The starting design was a 79-residue minibinder that lay with its first and third helices against a bacterial RES domain-containing protein. Every structure and binding outcome described here was computed, not measured.

Target sequence: MVLWRISNHRTLDGLGGMRASGRWSSRGRPVVYCAPDPSTALLETLVHLEVDTEDIPDAFQWLRISVPEDIALHNADITYLPQDWGQHPHLTQVYGDRWLADGAAPLLLVPSVLVPETWNVLLNPRHPAAARCTISATYRYPLDTRLSQRPRSPS

Starting binder sequence: GVDEEEKKFFLSLFKGLALALEIIMARNPKGSKRYKAAKKLLKYVQKKIKEFEKDDKATEDDYEKAFRDIMSEILDIMF

Computed backbone of the complex, before any changes:
Amino acid sequence: MVLWRISNHRTLDGLGGMRASGRWSSRGRPVVYCAPDPSTALLETLVHLEVDTEDIPDAFQWLRISVPEDIALHNADITYLPQDWGQHPHLTQVYGDRWLADGAAPLLLVPSVLVPETWNVLLNPRHPAAARCTISATYRYPLDTRLSQRPRSPS
Amino acid sequence: GVDEEEKKFFLSLFKGLALALEIIMARNPKGSKRYKAAKKLLKYVQKKIKEFEKDDKATEDDYEKAFRDIMSEILDIMF
Repeated sequence: MVLWRISNHRTLDGLGGMRASGRWSSRGRPVVYCAPDPSTALLETLVHLEVDTEDIPDAFQWLRISVPEDIALHNADITYLPQDWGQHPHLTQVYGDRWLADGAAPLLLVPSVLVPETWNVLLNPRHPAAARCTISATYRYPLDTRLSQRPRSPS
Repeated sequence: GVDEEEKKFFLSLFKGLALALEIIMARNPKGSKRYKAAKKLLKYVQKKIKEFEKDDKATEDDYEKAFRDIMSEILDIMF
């Protein structure tokens, strides 16, 4: 299985989760958010940038993550969540926080809010089997065209 | 050219850009500046996908340039 993540850090240690929350996690635990393909990773990133315009990166960097076929993978059971669960991040955060704390599996399939019938995957770096997931390739593309058109100060 | 895996990667990116433009259109009123710009760019991206699918001689530089140009326009529409 192959997973994808956009990040300028070539690691799966999930340390960003110590300082920031996500839809499925409160801040204070290591976690890695992964997508099933490069396009889903891109879409998730663009929607995040729309909300926080101050963090436009100078490049997009895809991490290709190799996952062993026999790795334990749990599925998020959202049948008990409201139909509009995508609008209630505190409910999905409680779910993901419990999963991370329990440490029952290295990977959790969670539904994507943005792409119908698509799953994203949480990786728990504190689970021993998470070390079996490795970055197999990196694809980096600069976003320099927009910056080269900035007005210069007159002298 | 590029190999088949690299071609699949780039085509996936362009399809992701098309989806992003569809989301922009859905979130903005018809006739708005953002809606019209996203619709025009979506038609261009869909055309590029078809062209690249048929082009076995396109290089990595060709794909990367197209991606950067389209991404720059999407960012201008969003911000």

On binder helix 1, F9 nestled among target W4, P38, W62, Y139 and Y141, while S12 hydrogen-bonded to the backbone of target S39. On helix 3, M71 rested against target L46, F60 and L143, and M78 against target E50. Salt bridges joined binder E5 to target R64 and binder R27 to target E50.

The first mutant, I to V at position 23, was predicted to perform better against the target than the starting design. The helix 1 isoleucine had leaned on target L43, whereas the smaller valine only grazed L43 and V47, and binder L13 lost its contact with target P38. These contacts did not explain the gain. The mutant became the incumbent, the design on which further substitutions were made.

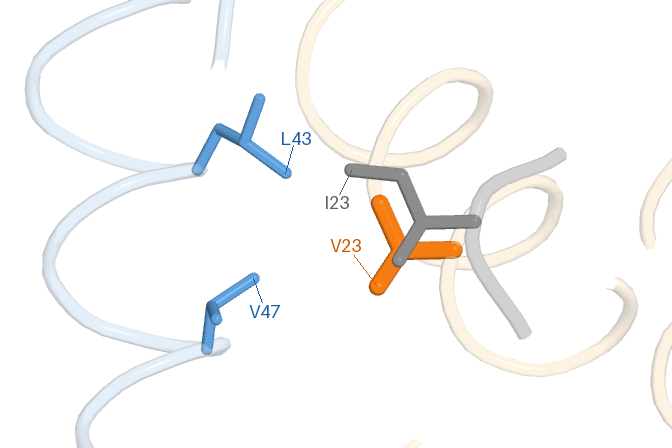
I to V at position 23 beside target L43 and V47, with the old side chain gray, the new one orange and target residues blue. Each close-up shows one of several predicted models, with close polar atoms joined by dashes; only those that persist from model to model count as bonds in the text.

Following K to G at position 15 and F to P at position 79, predicted binding was reduced. Glycine gave up a faint contact with target S39, and the terminal proline met target E50 in place of L49, T53 and I56. Lost hydrophobic cover or a more flexible helix 1 may have been responsible, and neither substitution was kept.

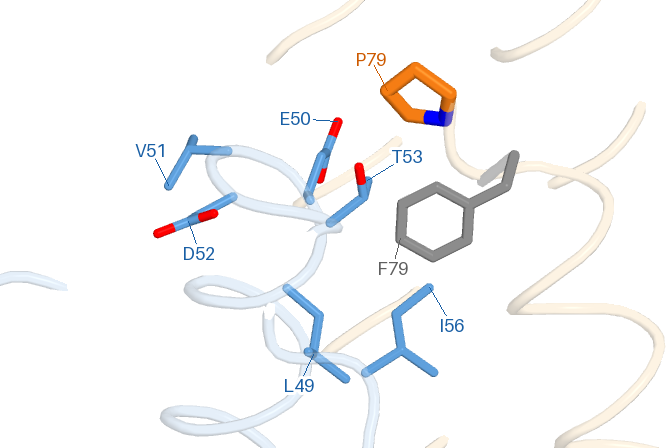
F to P at position 79, near target L49, E50, T53 and I56.

With S to F at position 12 and L to D at position 13, the modelled binder seemed far weaker and was discarded. It could not be placed reliably on the target. Phenylalanine could not supply serine's hydrogen bond to target S39, and aspartate put a charge where leucine had met target W62, so either might have been harmful.

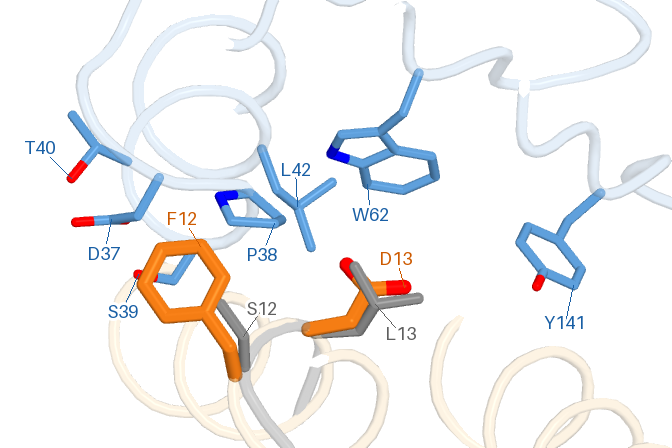
S to F at position 12 and L to D at position 13, laid onto the earlier pose near target P38, S39 and W62.

Given A to T at position 20 and F to Q at position 79, computed binding rose. Alanine had only brushed target L43 and L46, but threonine settled against L46, perhaps filling spare room beside helix 1. Glutamine surrendered the terminal phenylalanine's packing and just reached target T53, while binder R34 gained a salt bridge to target E50. Both substitutions entered the incumbent, their separate effects unknown.

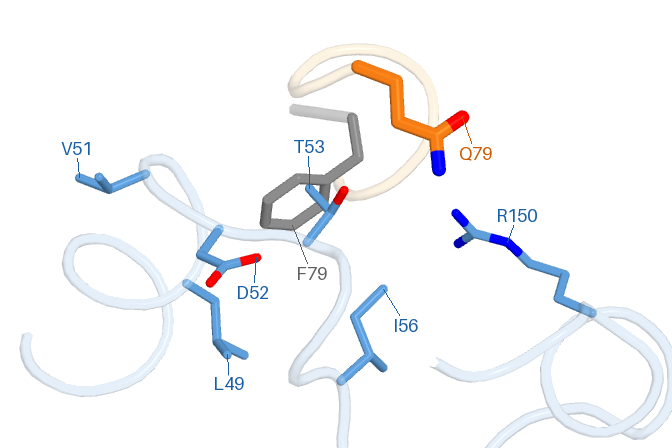
F to Q at position 79, near target L49, T53 and I56.

R to Y at position 68 with L to F at position 75 seemed to enhance predicted affinity. Where arginine had skimmed target P142 and L143, tyrosine lay against Y141, P142 and L143 and hydrogen-bonded to the P142 backbone. Phenylalanine retained leucine's contact with target I56 and added L46, L49 and L147. The rings plausibly fitted helix 3 more closely to this nonpolar surface, and both were carried forward.

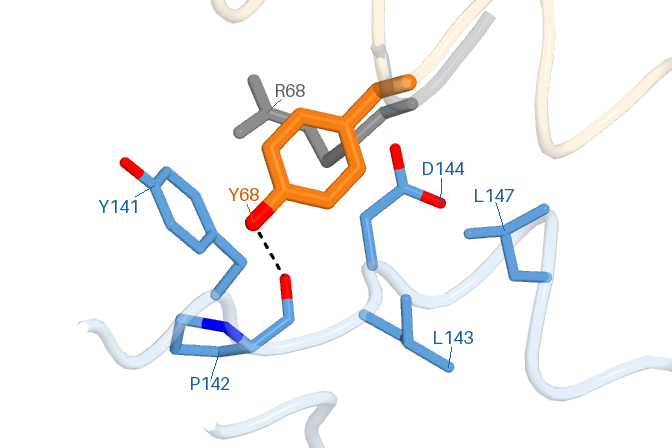
R to Y at position 68, near target Y141, P142 and L143.

R to K at position 34 was predicted to preserve the incumbent's affinity. The salt bridge from helix 2 to target E50 dwindled to a glancing contact, which suggested that it had contributed little. Arginine was retained.

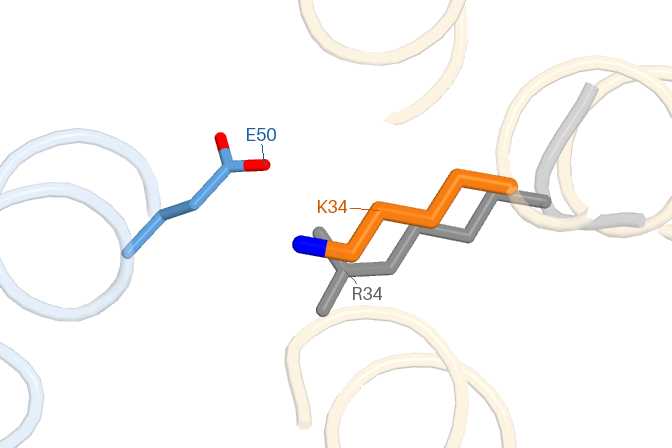
R to K at position 34, near target E50.

A mutant combining R to K at position 34 with M to L at position 71 performed on a par with the incumbent in the predictions. Lysine made no lasting target contact, while leucine on helix 3 covered target L46 and F60 as methionine had. Either hydrophobic side chain apparently served in this setting, and the incumbent stood.

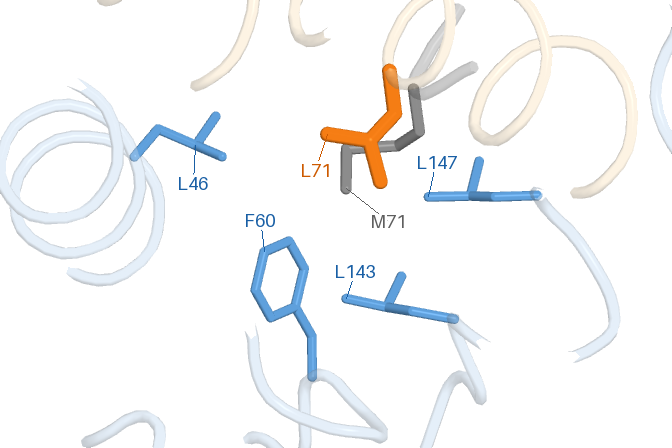
M to L at position 71, near target L46, F60, L143 and L147.

After M to R at position 78, modelled binding was greatly reduced. Methionine, at the end of helix 3, had lain against target L49 and E50; arginine instead hydrogen-bonded to the backbone of target L46, V47 and L49. Those bonds probably could not repay the lost packing and the cost of taking a charge out of water. Methionine stayed.

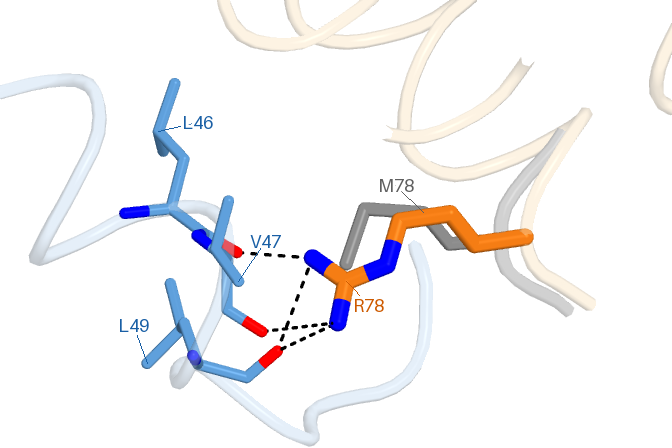
M to R at position 78, near target L46, V47 and L49, with the old binder laid onto the new pose.

The mutant bearing D to N at position 55 and M to L at position 71 appeared a much weaker binder when modelled, and was set aside. Neither residue at loop position 55 held a target contact, and leucine again met target L46 and F60. Binder F67 gained target L42, but binder Y68 lost its hydrogen bond and F75 its contact with target L147. Since leucine had been tolerated earlier, the loop substitution or the combination may have been responsible, though the contacts did not show how.

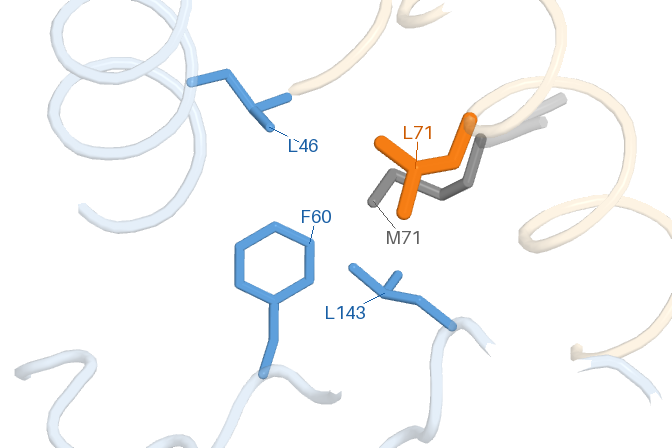
M to L at position 71, near target L46, F60 and L143.

With L to I at position 19 and E to R at position 64, predicted binding dropped steeply. The positions still met target L43 and Y141, respectively, but packing vanished between binder S12 and target P38 and between binder V23 and target V47, as did the binder R34 salt bridge. These scattered losses suggested a shift in seating, and the pair was rejected.

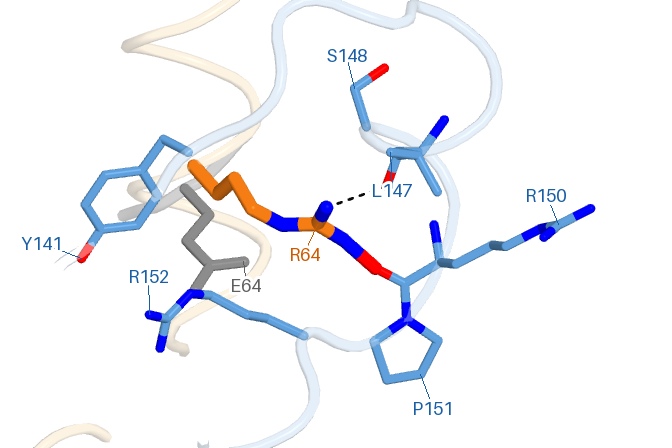
E to R at position 64, near target Y141, R150 and R152.

F to Y at position 9 with L to M at position 19 seemed to diminish computed affinity sharply. Tyrosine hydrogen-bonded to target Y141 but left W62, while methionine kept target L43 and added V115. Binder L13 and F67 gained target Y141, and binder Y68 ceased to pack against target P142. The hydroxyl may have suited the aromatic pocket poorly, though its effect was not isolated. The incumbent remained.

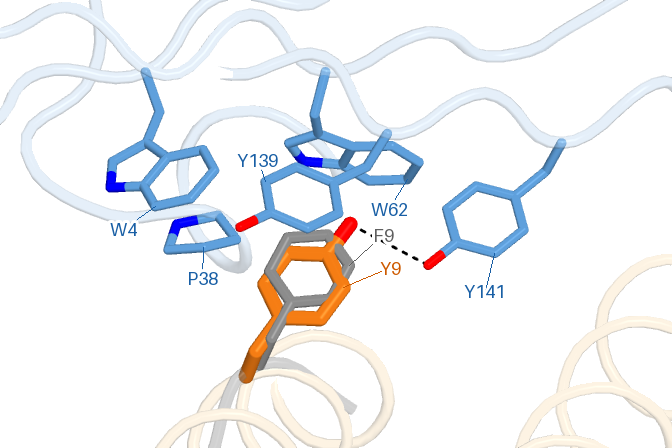
F to Y at position 9, among target W4, P38, W62, Y139 and Y141.

E to M at position 64 with F to D at position 75 was predicted to reduce affinity severely, and was not adopted. Methionine maintained contact with target Y141, but aspartate held only I56 of the ring's former target partners. Binder S12 also lost its hydrogen bond, although binder F67 gained target L42 and F60. A carboxylate facing a leucine-rich patch was a likely liability.

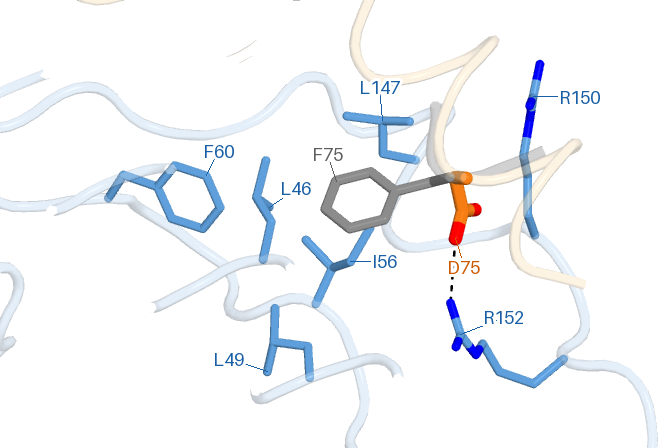
F to D at position 75, near target L46, L49, I56 and L147.

The mutant with F to M at position 75 alone was computed to perform worse than the incumbent. Methionine made only loose contact with target L46, L49, I56, F60 and L147. A salt bridge from binder R27 to target E50 and a hydrogen bond from binder S72 to target R150 did not compensate. The site apparently rewarded shape as well as hydrophobicity, and phenylalanine was kept.

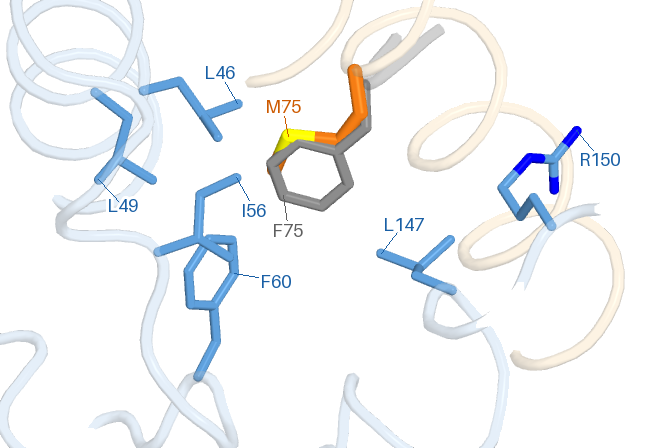
F to M at position 75, near target L46, L49, I56, F60 and L147.

Following F to L at position 9 and G to H at position 16, expected binding was much reduced, and the mutant was dropped. No dependable bound arrangement emerged. Leucine removed the ring from the target's aromatic pocket, while histidine may have crowded the space where glycine had approached target S39, L42 and L43.

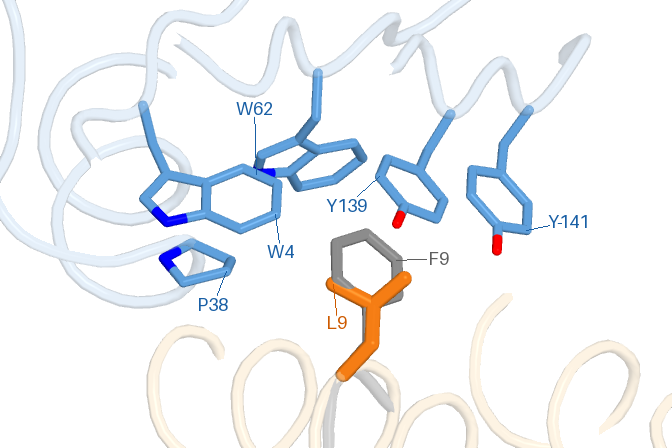
F to L at position 9, laid onto the earlier pose near target W4, W62 and Y141.

Modelled with R to M at position 27 and F to Y at position 75, the binder seemed far weaker. Position 27 had only fringe contacts, including target E50 and V51, before and after. Tyrosine retained target I56 and L147 but lost L46 and L49, possibly because its hydroxyl was hard to bury. Neither substitution was taken up.

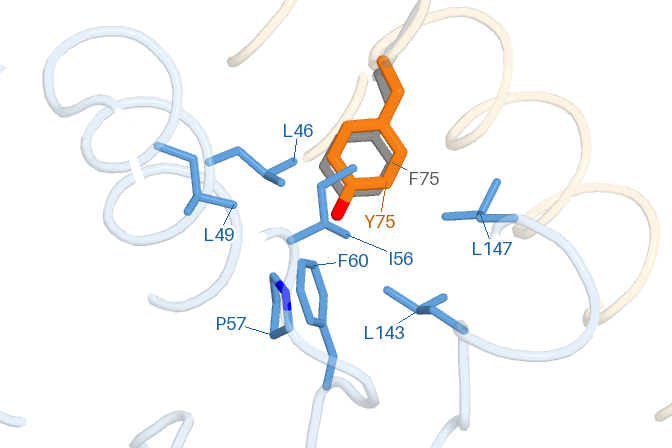
F to Y at position 75, near target L46, L49, I56 and L147.

Given F to D at position 9 and L to K at position 19, predicted binding fell far below that of the incumbent, which was retained. The mutant's placement was too uncertain for its contacts to be read. Charges had replaced side chains that met the target's aromatic pocket and L43, probably spoiling the nonpolar face of helix 1.

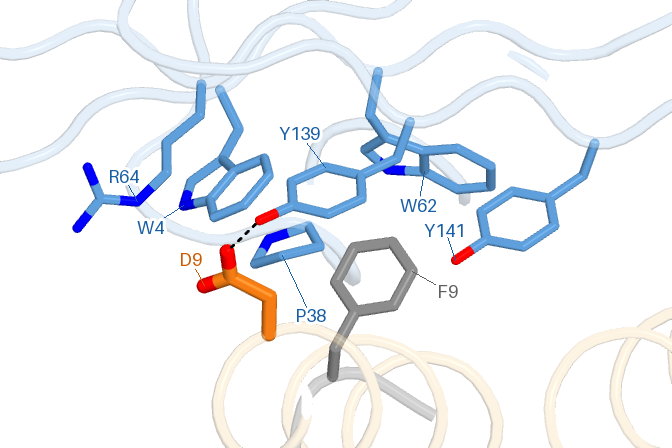
F to D at position 9, near target W4, W62, R64 and Y141.

The best design overall therefore carried V23, T20, Q79, Y68 and F75. It was predicted to bind far better than the starting design, with a confidently modelled interface.

Final binder sequence: GVDEEEKKFFLSLFKGLALTLEVIMARNPKGSKRYKAAKKLLKYVQKKIKEFEKDDKATEDDYEKAFYDIMSEIFDIMQ

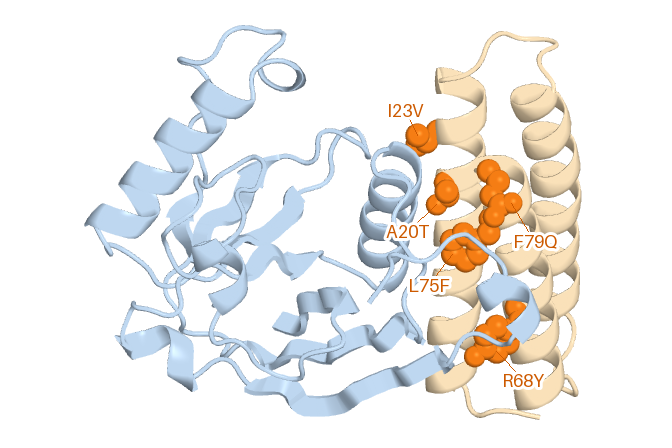
The whole final complex, with the target pale blue, the binder pale orange and side chains that differ from the start as orange spheres.

The predictions favored a largely hydrophobic binder face with aromatic anchors on both contacting helices. Phenylalanine suited position 9, among target W4, P38, W62, Y139 and Y141, and position 75, against target L46, L49, I56 and L147. Every mutant that replaced either ring fared worse, although only methionine at 75 was tested alone. Tyrosine at 68, introduced together with F75, offered both packing and a hydrogen bond around target P142.

Around these anchors, the favored binder had modest side chains at 20 and 23, glycine at 16, a hydrogen-bonding serine at 12, and nonpolar residues at 13, 19, 71 and 78. The salt bridge from position 34 appeared dispensable. The predictions disfavored mutants that put charge on the hydrophobic face, added a hydroxyl to either phenylalanine anchor, or traded close nonpolar packing for new polar bonds.